# Fitting a minibinder to a mixed surface on a HAD family hydrolase

How do you cover exposed aromatic rings when they sit right beside a run of aspartates? The rings invite nonpolar contact, while the carboxylates give up their water reluctantly unless a polar partner replaces it. That is the problem posed by our target, a bacterial HAD family hydrolase.

Here is the target sequence: MNIFFDVDQTLVHIDQHTNALRPGAREAMQRLKAAGHRVYVWSAAGLAHVERVVHLHGLSEWVDGMFDKDPRVEPRPDFIIDDDWFLVEKYGGHCVRQYRSVDPEDRELEAALQRLAELGHL

And here is our starting design, a minibinder of 63 residues: RRRSRGIRRYLERKARREGDSRTGRIIRRFLDKARDGGWSADFLYNVIRVEAPEIIADFERAQ

Modelled complex:
Amino acid sequence: MNIFFDVDQTLVHIDQHTNALRPGAREAMQRLKAAGHRVYVWSAAGLAHVERVVHLHGLSEWVDGMFDKDPRVEPRPDFIIDDDWFLVEKYGGHCVRQYRSVDPEDRELEAALQRLAELGHL
Amino acid sequence: RRRSRGIRRYLERKARREGDSRTGRIIRRFLDKARDGGWSADFLYNVIRVEAPEIIADFERAQ
Repeated sequence: MNIFFDVDQTLVHIDQHTNALRPGAREAMQRLKAAGHRVYVWSAAGLAHVERVVHLHGLSEWVDGMFDKDPRVEPRPDFIIDDDWFLVEKYGGHCVRQYRSVDPEDRELEAALQRLAELGHL
Repeated sequence: RRRSRGIRRYLERKARREGDSRTGRIIRRFLDKARDGGWSADFLYNVIRVEAPEIIADFERAQ
């Protein structure tokens, strides 16, 4: 499947000065790639922001493409992981809690992968 | 003339009118993100245009 991750409050928290990576983000992408999925990252903040976050955290090895958030994107999302519930309704996927601050105990990305496993995709 | 002019005030009024409706919940989520992220009116406008374009269409009709 084509699996799309949002950036802000999904993979990283928003703060004026930091983009700390959400716990389990690298592991989630690794597991999706190992299961034969395509992994993409997109943002309404634009492509340059996506590229910066992906490179900052060394995620390029597991990311098959990076985009502006555009409803006409190719490849089309099969499953999105996003903190915006109305986008998850629109595209299909799993809604995670907003990642508003560094939290080493956050397990929301693991829950997204558990949802994929329940659907038979892991 | 900026297309985003007055968007925050419009969204605040619309969220109050909408109450707990689907549209109201979506608008409050954008307002919360804009506050937390320190977004300009232009940035807020463009994010909504991307993520919920129907809200921008309604805003522009109200202008």

Every structure and every change in binding I describe is a prediction, with no measurement behind it.

On the target, D82, D83 and D84 lead into a helical stretch bearing W85, F86, L87 and E89. Loops supply A44, A45 and K69, as well as Q9, I14, Q98 and R100. The binder lays helix 2 across the aromatic rings and the aspartates, out to R100, while helix 3 meets the alanines, K69 and L87. Each candidate carries one substitution and is compared with the working design, the best we have at that point.

## Helix 2 opposite the target's R100

We begin with D36R, toward the end of the binder's helix 2. Following this substitution, predicted binding is enhanced. The aspartate forms a salt bridge with the target's R100, whereas the arginine rests against R100 and I14, despite bringing two positive charges together. Plausibly, contact along a long side chain is worth more here than the ion pair. D36R enters the working design.

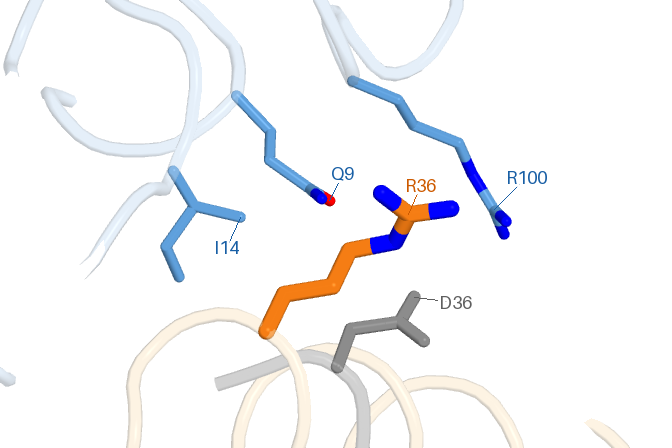
D36R beside target residues Q9, I14 and R100, with the old side chain in gray, the new one in orange and the target's residues in blue. Throughout, dashed lines are the polar contacts of just the one model drawn; the description keeps to bonds found in a majority of the models.

## Nonpolar contacts on both helices

Now take V50E, on helix 3. With it introduced, the computed affinity falls sharply. Valine sits against the target's A44 and K69; with glutamate, the binder has no reliable placement. You might expect a salt bridge to K69, but trading a compact nonpolar contact for a water-loving group probably costs too much. We keep valine.

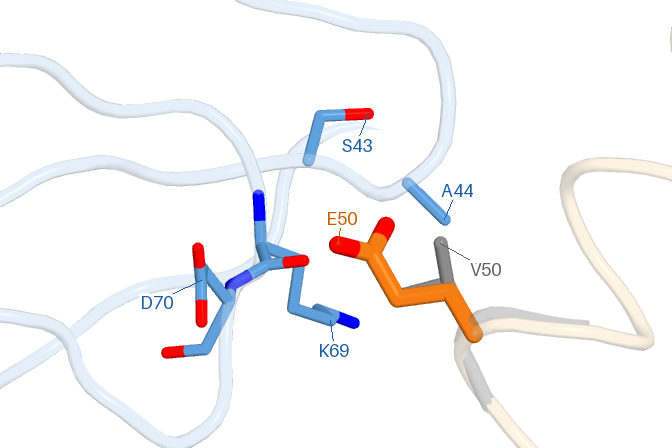
V50E laid onto the earlier design's pose, near target residues S43, A44, K69 and D70.

Back on helix 2, we try F30D. Binding after this substitution is predicted to be much weaker. The binder's phenylalanine lies against the target's F86, and the aspartate variant gives no trustworthy complex. A small, charged group is presumably a poor cover for an aromatic ring. F30 stays.

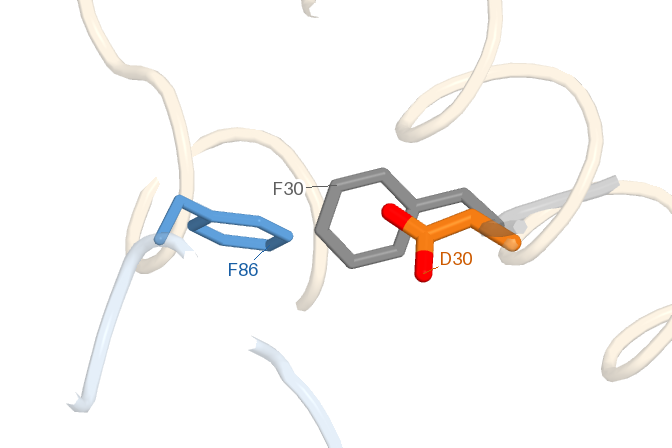
F30D superimposed on the earlier design's pose, with the target's F86.

## Around the target's D84 and F86

Our next candidate is R29L, also on helix 2. This variant is predicted to bind the target far better. Arginine looks well connected: it forms salt bridges with the target's D83 and D84, hydrogen-bonds to the backbone of D83, and leans on W85 and Q98. Leucine only grazes D84, W85 and Q98, although the binder's E51 gains contact with the target's F86.

Those contacts hardly explain so large a gain. Perhaps a shorter, nonpolar side chain that favors a helix lets the surrounding interface settle. We carry R29L forward alongside D36R.

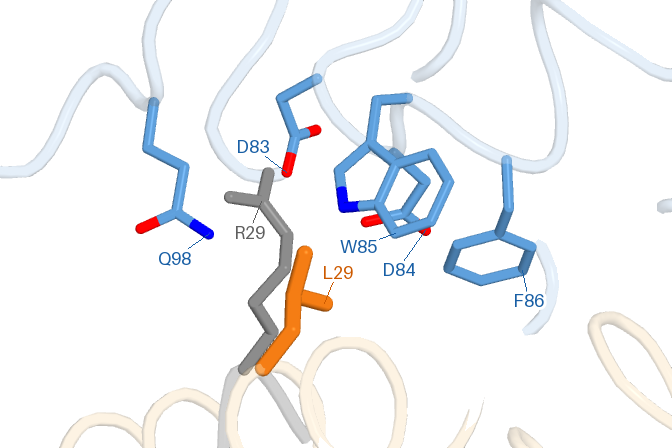
R29L among target residues D83, D84, W85, F86 and Q98.

On helix 3, consider V47Y. Following this substitution, modelled binding is essentially unaltered. Valine touches the target's A44, and tyrosine reaches A45 as well, while the binder's L29 picks up the target's F86. There seems to be room for a ring, but the added contact brings no clear benefit, so valine remains.

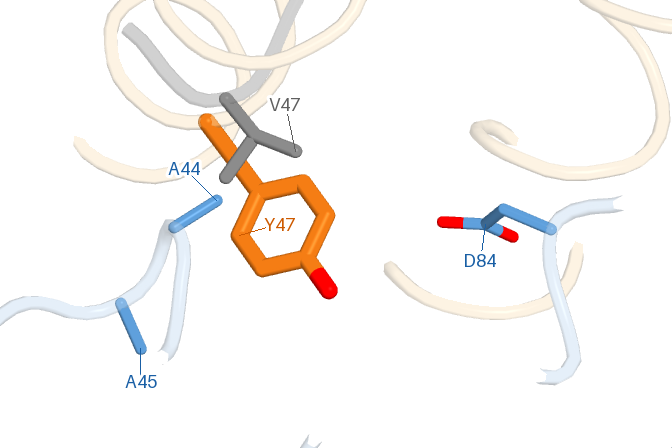
V47Y with target residues A44, A45 and D84.

We return to binder position 30 with F30K. With lysine introduced, predicted affinity drops steeply. Like phenylalanine, lysine contacts the target's F86, and it adds a salt bridge to D84. The binder's L29 also settles against both of those residues. My reading is that a flexible, charged chain cannot replace a broad nonpolar ring, which fits the aspartate result too. We retain F30.

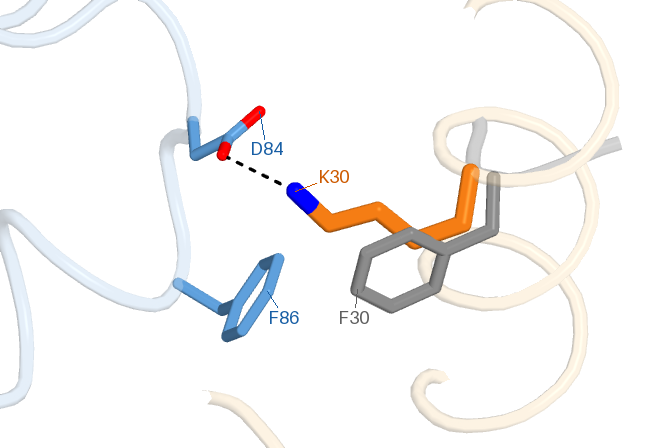
F30K beside the target's D84 and F86.

Next comes E51F, on helix 3. Binding after this substitution is computed to be far weaker. Glutamate forms a salt bridge with the target's K69 and fits against A44, F86 and L87, although it lies near the negative charges of D6 and D84. Phenylalanine leaves us without a dependable pose. The lost charge pair, the added bulk, or both could be responsible. E51 stays.

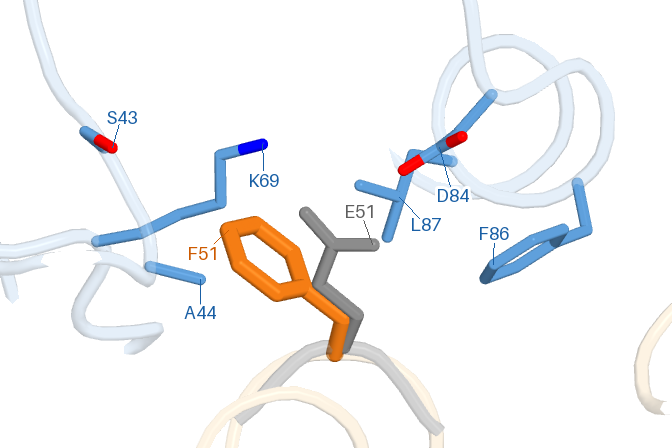
E51F placed on the earlier design's pose, among target residues A44, K69, D84, F86 and L87.

## The end of helix 2

At the edge of the interface, we try G37L. This variant is expected to bind the target better. Glycine makes only glancing contact with the target's I14 and Q16, and leucine just brushes Q9 and I14, so the contacts offer little explanation. Replacing a flexible glycine may steady the helix. G37L joins D36R and R29L in the working design.

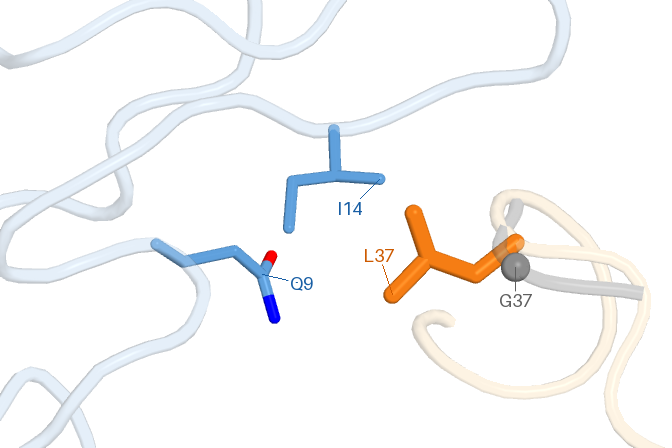
G37L near the target's Q9 and I14.

Next door is R36Y. Following this substitution, predicted binding is about the same. In the working design, arginine hydrogen-bonds to the target's Q9 and Q98 and lies along R100. Tyrosine keeps the contact with R100 and hydrogen-bonds to its backbone instead. This suggests that a large side chain resting on R100 matters more than a positive charge. We stay with arginine.

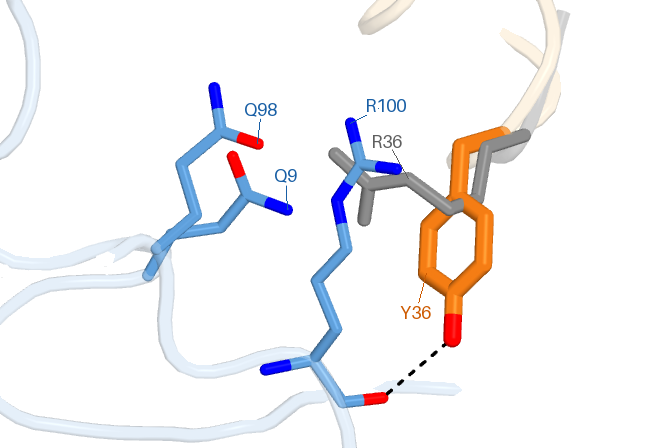
R36Y with target residues Q9, Q98 and R100.

## Charged contacts across the interface

Back on helix 3, we have E51H. With histidine introduced, modelled affinity falls a long way. Glutamate pairs with the target's K69 while nestling against A44, F86 and L87; the histidine variant cannot be placed with confidence. Histidine is mostly neutral, so, as with phenylalanine, any relief from the target's nearby aspartates apparently fails to repay what is lost. We keep glutamate.

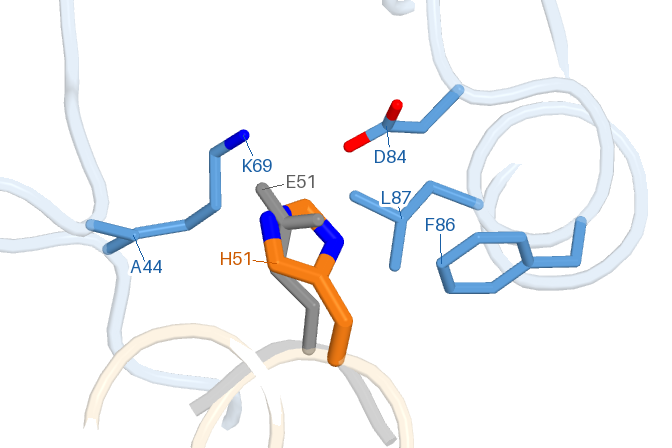
E51H overlaid on the earlier design's pose, with target residues A44, K69, D84, F86 and L87.

On helix 2, the next substitution is K33L. Binding afterward is predicted to be much weaker. Lysine bridges to the target's D83 and D84 and touches Q9, whereas leucine yields no convincing arrangement of the complex. With leucine already at binder position 29, this change probably leaves those carboxylates without a positive partner. K33 remains.

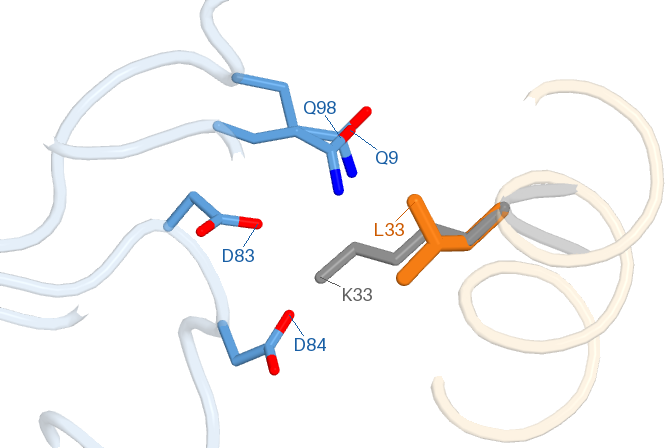
K33L laid onto the earlier design's pose, beside target residues Q9, D83, D84 and Q98.

What about E51D, which keeps the charge and shortens the side chain by one carbon? This variant is predicted to bind far worse. Aspartate still forms the salt bridge to the target's K69, touches F86 and L87, and sits near D84, but it no longer fits against A44 and K69. Taken with the two ring substitutions, this suggests that the position needs glutamate's reach as well as its charge. The working design is unchanged.

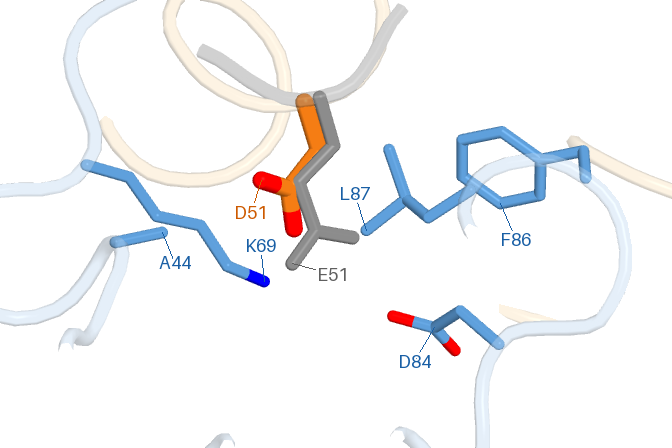
E51D among target residues A44, K69, D84, F86 and L87.

R36D puts the starting residue back on helix 2. Following this substitution, computed binding is reduced. Aspartate regains its salt bridge with the target's R100, but gives up arginine's packing there and its hydrogen bonds to Q9 and Q98. The binder's D32 also loses its own bridge to R100, so we seem merely to exchange one ion pair for another while shedding contact. R36 stays.

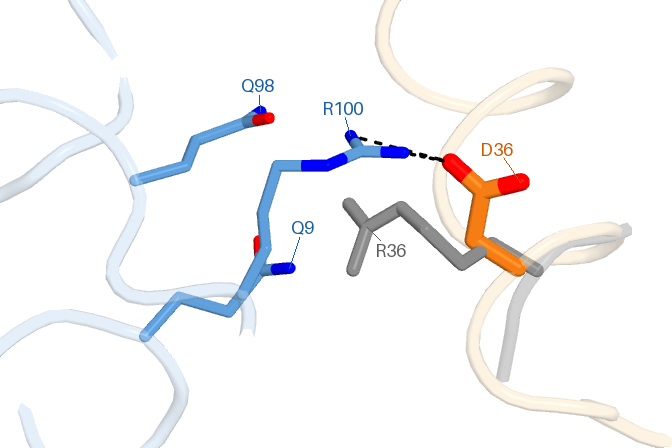
R36D beside target residues Q9, Q98 and R100.

## Helix 2 along the target's W85 and F86

Near the other end of helix 2, we try R22V. With valine introduced, the expected affinity falls sharply. Arginine does two jobs, lying against the target's W85 and pairing with E89. The valine variant has no reliable pose; it cannot make the ion pair and may be too short to reach the ring. We keep R22.

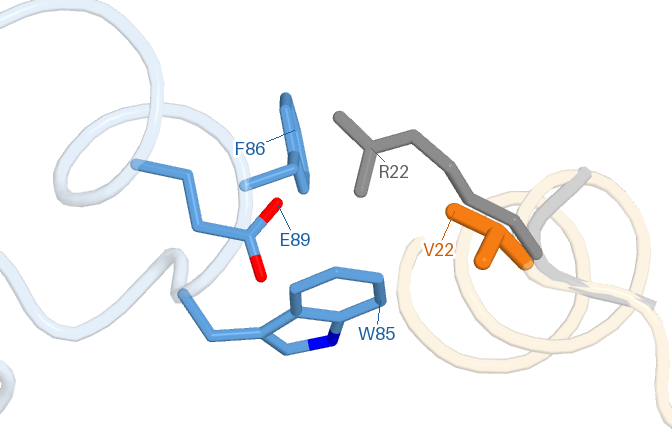
R22V superimposed on the earlier design's pose, with target residues W85, F86 and E89.

Two turns along the helix is L29A. Binding after this substitution is modelled as far weaker. Leucine's light touches on the target's D84, W85 and Q98 give way to no persistent contact, and the binder's E51 loses the contact with the target's F86 that arrived with R29L. So leucine appears to contribute more than the removal of arginine, perhaps by filling space that supports its neighbors. It stays.

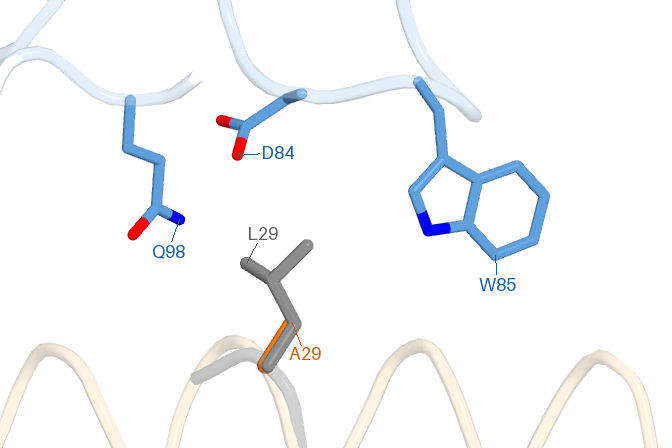
L29A near target residues D84, W85 and Q98.

F30D now comes up again, this time with R29L and G37L in place. The variant is predicted to bind far worse. Once more, replacing the ring that meets the target's F86 leaves no credible pose, so the intervening substitutions do not seem to make it dispensable. F30 is retained.

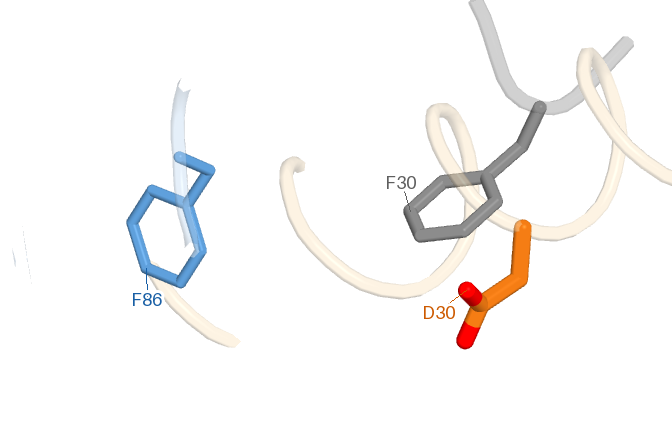
F30D placed on the earlier design's pose, beside the target's F86.

Now consider L29N. Following this substitution, predicted binding is greatly reduced. Leucine skims the target's D84, W85 and Q98; with asparagine, the binder's placement is uncertain. Asparagine is nearer to leucine in size than alanine is, but it is polar and less comfortable in a helix. Together, the variants here point toward a medium-sized nonpolar side chain, and we keep L29.

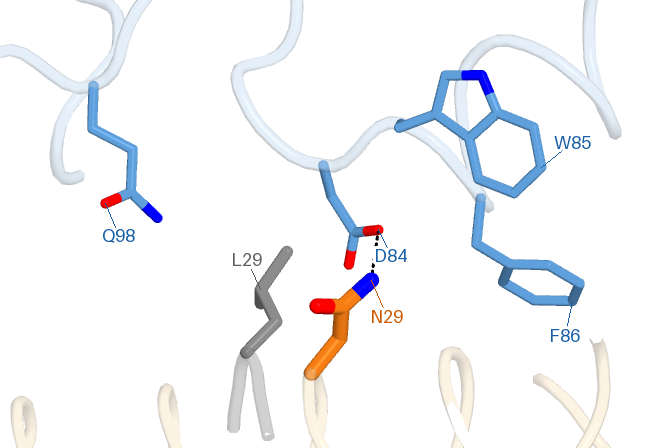
L29N overlaid on the earlier design's pose, with target residues D84, W85, F86 and Q98.

## The whole interface

The best design in this series combines R29L, D36R and G37L. It is predicted to bind far better than the start, through a confidently modelled interface.

Here is its sequence: RRRSRGIRRYLERKARREGDSRTGRIIRLFLDKARRLGWSADFLYNVIRVEAPEIIADFERAQ

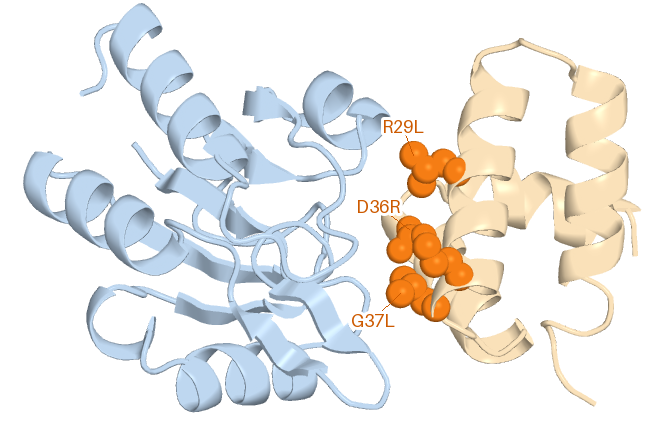
The final complex, with the target in pale blue, the binder in pale orange and the side chains changed by R29L, D36R and G37L as orange spheres.

So what does this target want from a binder? The predictions favor covering its aromatic patch, with the binder's F30 on the target's F86 and leucine at binder position 29. The binder's R25, I26 and F43 also contact the target, although no candidate tests them. Opposite the target's A44, valine suits position 50, while position 47 accepts valine or tyrosine.

Around that patch, they favor charged side chains that also make close contact: the binder's R22 for the target's E89 and W85, its K33 for D83 and D84, and its E51 for K69. At the end of helix 2, they prefer a large residue such as arginine or tyrosine at position 36, and leucine over glycine at 37.

They argue against charge at binder position 30, glutamate at 50, aspartate at 36, and arginine, alanine or asparagine at 29. They also disfavor nonpolar replacements for R22 and K33, and either a ring or a shorter acid at 51. On this surface, a salt bridge appears to help predicted binding only when the side chain that carries it also fits.